The target is a carrier domain-containing protein from Sphingomonadales.

Target sequence: MKNDVIIADIAVMLRNIKRDDNLEIGPNTQISMLGIDSLDFVDLMFMIEERYDILVEFNANTDGTFPFDTVGCAADAVRLLIEQKHQTA

Starting nanobody, numbered sequentially along the chain: QVQLVESGGGLVQPGGSLRLSCVDSRSTSSILLTNWYRQAPGKERELVAALAFGVFTEYADSVKGRFTISRDNAKNTVYLQMRDLKPEDTAVYYCNLLLPRSREFTPWGQGTQVTVSS

The two are predicted to dock like this:
């Protein structure tokens, strides 16, 4: 799965969460600047889980480097989770 | 059935620090959302801090820069580090979790009292 496809999917999800079809979202968009709250973030993760049939799970004790600074960083994290699922399938 | 036990409260002077703990009886690596709430006498319970998926944090404006939420998955414990405490932080503090699959918040525990007075 290429990151630009995942970025496009996340952009649609964020527009849905913010209810703003015109929200400009690209790889360098900072998620924190979009004004989403913690429940919006949970909703985003649920949408990702359903879209790619994965479990979103992070271990803060061993990998506290999961970055959600930008949409591009989030897409990278999602791609890694998709790849991990295929390795264990 | 899941029981959360809050601890770490106490009496402290203004400017002091406390670290609250919340023990999660479920041994799971995938807590969707951890919340700390507080309720002062005669007031509604308010969200103080939240940690989603271990990476996304949210704080009430009144505590930003002073409080830090974190989680230690190895100990099944969630922390609220409170610094520069003020009298208006006086309240009973509660934690709850949003769990995967059930998508329900855990029941409220007894809470832990924080009192900030000179």
């Amino acid at each position: 799965m290429k990151n630009d496809v995942i970025i496009a999917d996340i952009a649609v999800m964020l527009r849905n969460i913010k209810r703003d079809d015109n929200l400009e979202i690209g790889p360098n968009t900072q998620i924190s600047m979009l004004g989403i709250d913690s429940l919006d973030f949970v909703d985003l993760m649920f949408m990702i889980e359903e879209r790619y049939d994965i479990l979103v799970e992070f271990n803060a004790n061993t990998d506290g480097t999961f970055p959600f600074d930008t949409v591009g960083c989030a897409a990278d994290a999602v791609r890694l989770l998709i790849e991990q699922k295929h390795q264990t399938a | 059935q899941v029981q959360l036990v809050e601890s770490g409260g106490g009496l402290v002077q203004p400017g002091g620090s406390l670290r609250l703990s919340c023990v999660d009886s479920r041994s799971t690596s995938s807590i969707l959302l951890t919340n700390w709430y507080r309720q002062a006498p005669g007031k509604e319970r308010e969200l103080v801090a939240a940690l989603a998926f271990g990476v996304f944090t949210e704080y009430a404006d009144s505590v930003k820069g002073r409080f830090t939420i974190s989680r230690d998955n190895a100990k099944n414990t969630v922390y609220l580090q409170m610094r520069d405490l003020k009298p208006e932080d006086t309240a009973v503090y509660y934690c709850n979790l949003l769990l995967p699959r059930s998508r329900e918040f855990t029941p409220w525990g007894q809470g832990t009292q924080v009192t900030v007075s000179s």

All structures and binding outcomes here come from computer predictions, not measurements.

Does a candidate with S30D and E58K bind more tightly than the template, our best design so far?

Result: No, predicted binding is weaker, and no reliable pose emerges. In CDR1, S30 only grazes target E57, while E58 in CDR2 hydrogen-bonds to target S38. Lysine might seem a better neighbour for the target's acidic D37, but it may forfeit those bonds, and D30 could repel E57.

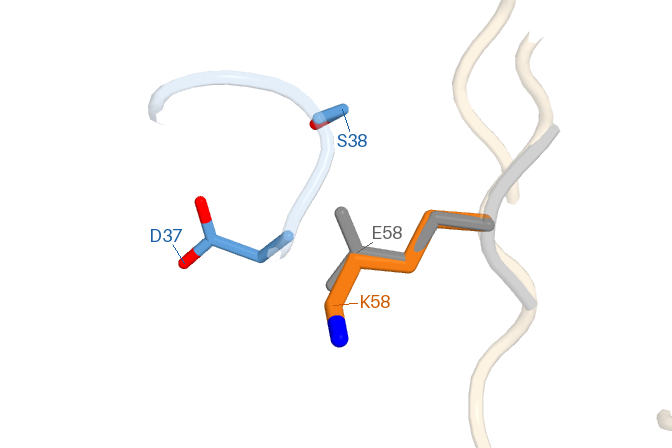
E58K overlaid on the earlier pose near target D37 and S38, with the old side chain gray, the new one orange and target residues blue. Throughout, dashed lines are the polar contacts of just the one model drawn; the text counts only contacts that most of the models share.

Do L33V and A52N damage binding?

Result: They do; predicted binding suffers badly. L33 (CDR1) rests on target V42 and A52 (CDR2) on target F41, both greasy helix residues. A shorter or more polar partner could suit them poorly, though the candidate's pose is too uncertain to tell.

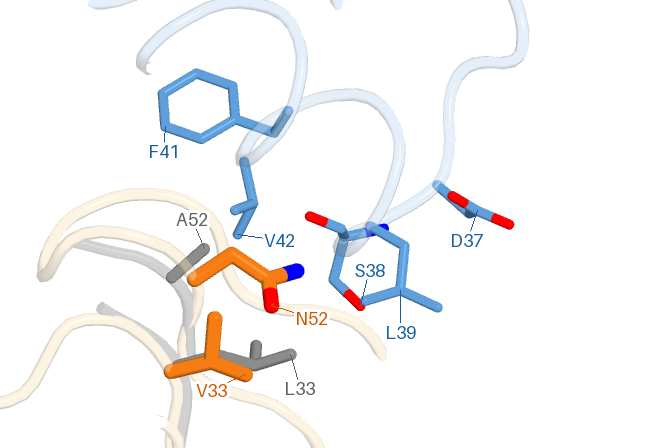
A52N and L33V overlaid on the earlier pose near target L39, F41 and V42.

Does V55I make the nanobody bind better?

Result: No, it is predicted to bind worse. V55 in CDR2 lies against target F41 and F66. Isoleucine is just one carbon larger, and with no dependable pose, the contacts don't explain the loss.

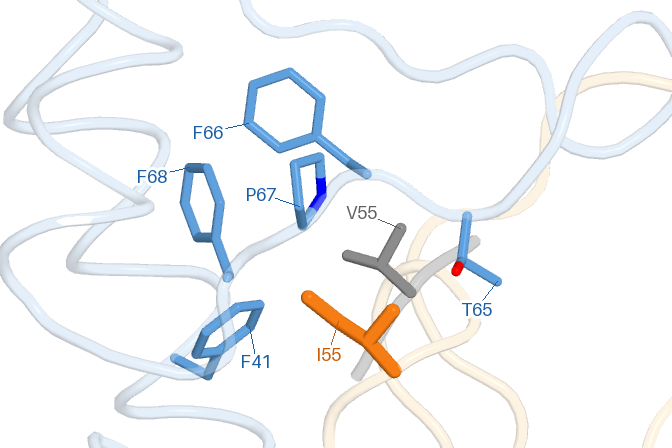
V55I near target F41, F66 and F68.

Does the L98A candidate bind more tightly than the template?

Result: No, modelled binding is much weaker, with no trustworthy pose. L98 in CDR3 packs against target V42. Alanine probably leaves a gap there or removes support for the loop.

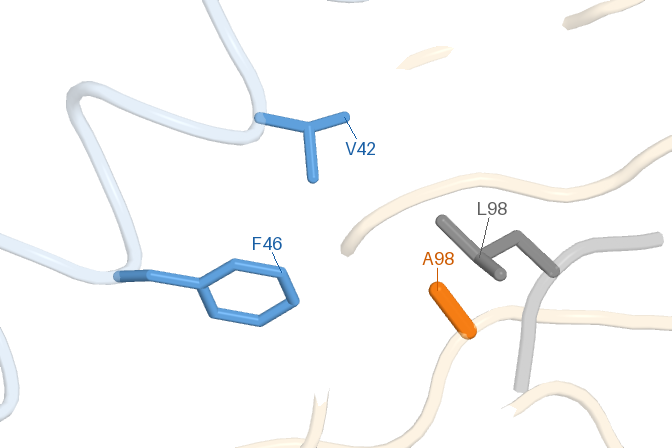
L98A near target V42 and F46.

Does F56Y damage binding?

Result: It doesn't; predicted binding is about level, and the template stays. F56 in CDR2 covers target I36, D37, S38 and F41. Tyrosine keeps most of that packing and trades the D37 contact for a hydrogen bond to the I36 backbone, apparently an even exchange.

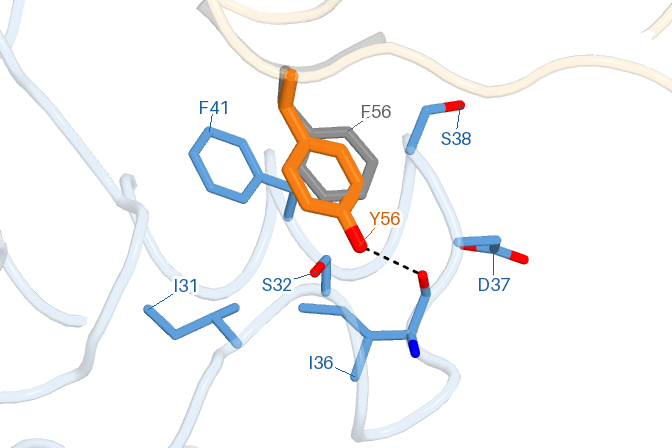
F56Y near target I36, D37, S38 and F41.

Does G54Q improve binding?

Result: Yes, predicted binding goes up. G54 in CDR2 makes no lasting contact, whereas glutamine reaches A60 in a target loop, probably extending the interface. G54Q joins the template.

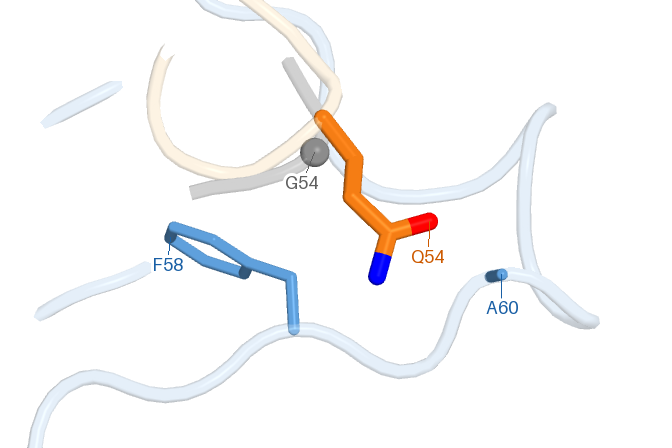
G54Q near target F58 and A60.

Does combining V55I with P100R give tighter binding?

Result: Yes, predicted binding is much tighter, and both mutations carry forward. I55 keeps valine's contacts with target F41, F66 and F68 and adds F58 and P67. In CDR3, P100 had no steady partner, but arginine forms a salt bridge with target E49 and a hydrogen bond to the target's V56 backbone.

Since V55I alone hurt earlier, arginine is the tempting explanation. But the template has also gained Q54, and neither mutation is isolated on this background.

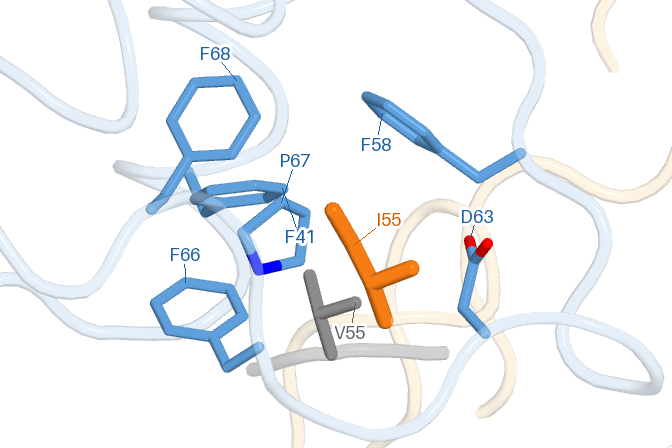
V55I near target F41, F58, F66, P67 and F68.

Do F53M and L98T damage binding?

Result: They do; modelled binding falls sharply. F53 in CDR2 packs against target V42, M45 and V56. Methionine swaps V42 for F41, and its flexible chain may fill the space less well than a ring. T98 also loses leucine's now faint contact with V42, so either mutation could be responsible.

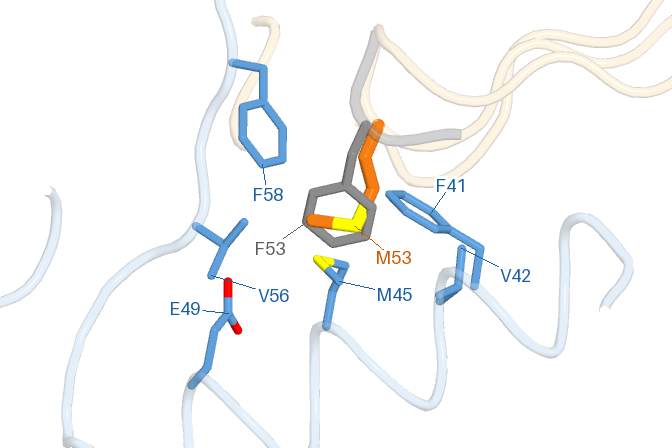
F53M near target F41, V42, M45 and V56.

Do E58Y and R100I make the nanobody bind better?

Result: No, it is predicted to bind far worse, with no reliable pose. The pair removes the glutamate that hydrogen-bonds to target S38 and the arginine that pairs with target E49. Bulky, uncharged replacements probably cannot stand in for these polar anchors.

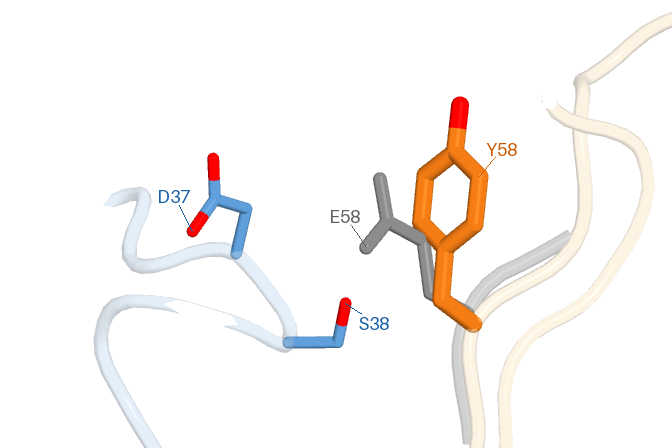
E58Y overlaid on the earlier pose near target D37 and S38.

Does the candidate with L32W and I55V bind more tightly than the template?

Result: No, predicted binding is much weaker. In CDR1, W32 meets target F46 just as leucine did, finding no extra partner for its bulk. V55 loses touch with target P67 and F68. A few contacts appear elsewhere but apparently don't compensate.

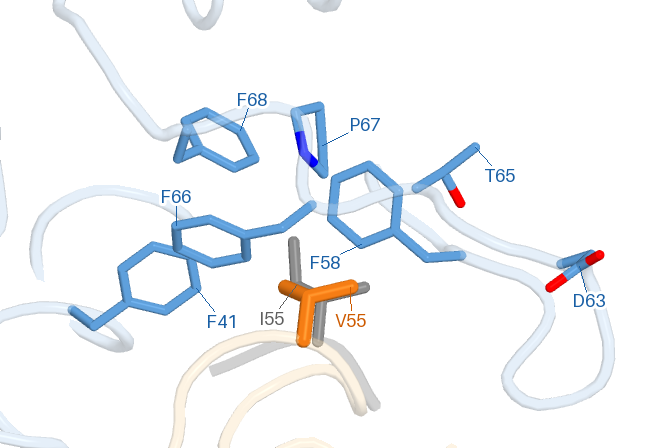
I55V near target F41, F58, F66, P67 and F68.

Do F56N and R100D damage binding?

Result: They do; computed binding suffers greatly. N56 retains only target F41 from the ring's broad footprint. D100 loses the salt bridge and backbone hydrogen bond, and carries the same charge as target E49. The binder's R101 takes over the E49 pairing, seemingly without rescuing the interface.

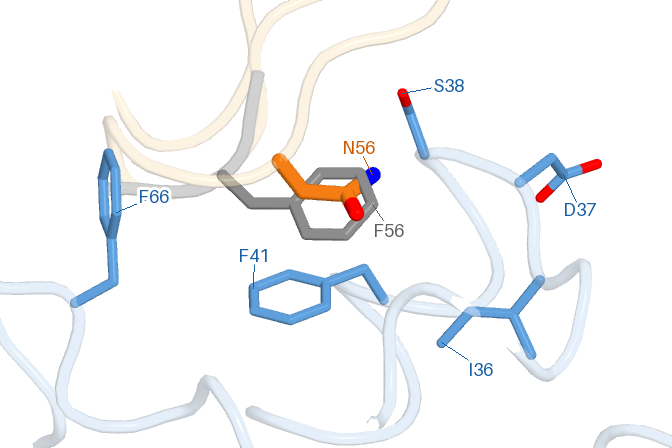
F56N near target I36, D37, S38, F41 and F66.

Do I55W and F56M improve binding?

Result: No, predicted binding is far worse. W55 keeps isoleucine's partners and adds target V56, but M56 lets go of target I36, and binder Q54 leaves target A60. Tryptophan may crowd the loop, or the ring at 56 may be missed.

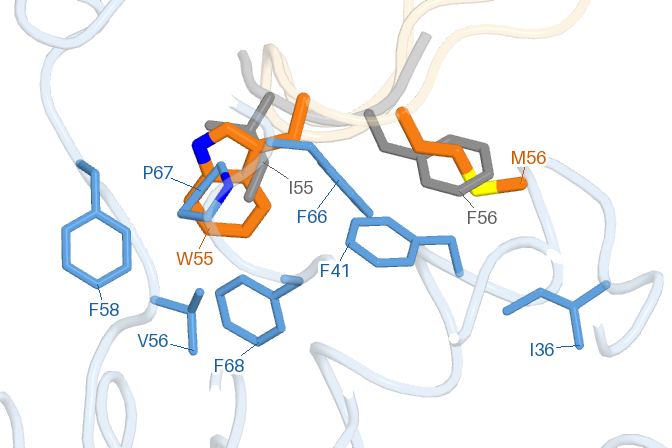
I55W and F56M near target I36, F41, V56, F58, F66 and F68.

Does the candidate with L33H and R100K bind more tightly?

Result: No, modelled binding is much weaker, and the pose is uncertain. Histidine replaces a greasy contact with target V42. Lysine keeps the positive charge but lacks arginine's broad head, which may be needed to hold target E49 and the V56 backbone together.

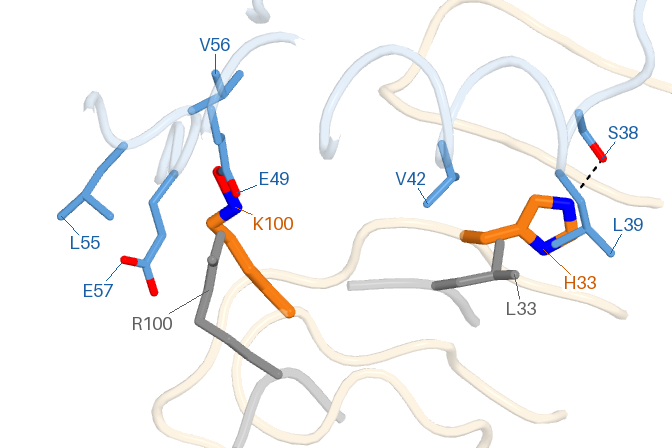
R100K and L33H near target V42, E49 and V56.

Do L32A and Q54I damage binding?

Result: They do; predicted binding drops. A32 still touches target F46, with less surface to offer. I54 packs along target F58, N59 and A60 but cannot make glutamine's hydrogen bond, here to the F58 backbone. Either loss could matter.

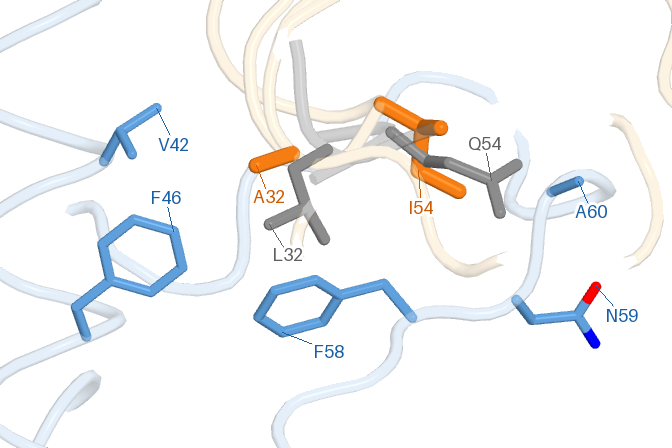
Q54I and L32A near target F46, F58, N59 and A60.

Does L33H alone make the nanobody bind better?

Result: No, it is predicted to bind worse. Histidine keeps the contact with target V42, adds L39 and hydrogen-bonds to S38, yet this largely greasy spot seems to prefer leucine. The loss is smaller than with R100K included, suggesting that lysine carried its own cost.

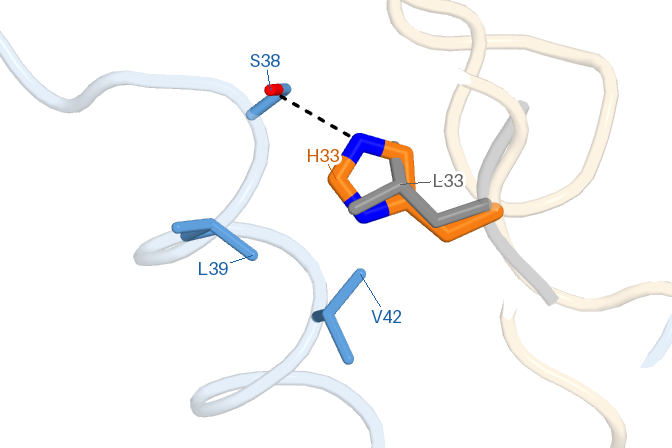
L33H near target S38, L39 and V42.

Does the candidate with T34E and R103L bind more tightly than the template?

Result: Yes, predicted binding is tighter, and both mutations join the template. In CDR3, R103 only brushes target F46, while leucine packs against it, a natural match for an aromatic ring. Binder L33 also shifts from target V42 to L39. Position 34 in CDR1 has no steady contact before or after, but an indirect contribution can't be excluded.

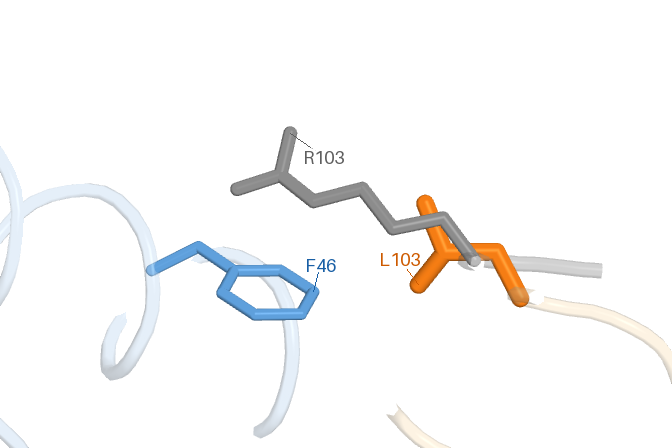
R103L near target F46.

Does reverting with Q54G and I55V damage binding?

Result: It does; predicted binding suffers. Glycine gives up packing on target F58 and A60 and a hydrogen bond to the A60 backbone. Framework residues D72 and N73 also lose hydrogen bonds to target N61 and N59, respectively. V55 keeps all of isoleucine's partners, so the contacts point toward position 54, consistent with the earlier G54Q gain.

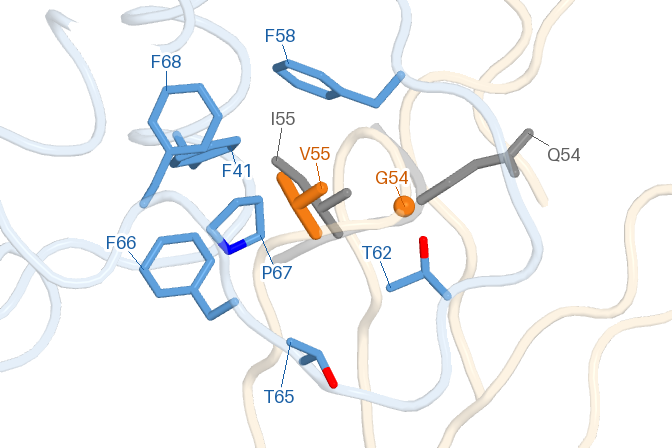
I55V and Q54G near target F41, F58, T62, F66 and F68.

The best design carries T34E, G54Q, V55I, P100R and R103L. It has a confidently modelled interface and is predicted to bind far better than the starting nanobody.

Final sequence: QVQLVESGGGLVQPGGSLRLSCVDSRSTSSILLENWYRQAPGKERELVAALAFQIFTEYADSVKGRFTISRDNAKNTVYLQMRDLKPEDTAVYYCNLLLRRSLEFTPWGQGTQVTVSS

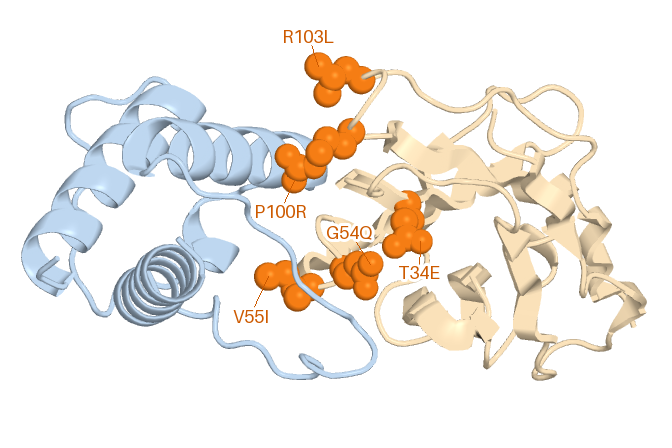
The final complex, with the target pale blue, the binder pale orange and side chains that differ from the start as orange spheres.

So what does this target want? The predictions favor a hydrophobic core built around CDR2: binder A52 and F53 against target F41, V42 and M45, I55 among the target's phenylalanines, and phenylalanine or tyrosine at 56 over target I36 to F41. They also favor leucines at binder positions 32, 33 and 103, facing target L39 and F46, and keeping L98.

Around that core, they favor polar anchors: Q54 for the target loop at A60, E58 for target S38 and R100 for target E49 and the V56 backbone, with framework D72 and N73 reaching target N59 and N61.

They disfavor alanine at 98 and histidine at 33. On the less direct evidence of paired mutations, they also argue against tryptophan at 32 or 55, losing the rings at 53 or 56, and replacing E58 or R100, even with lysine at 100.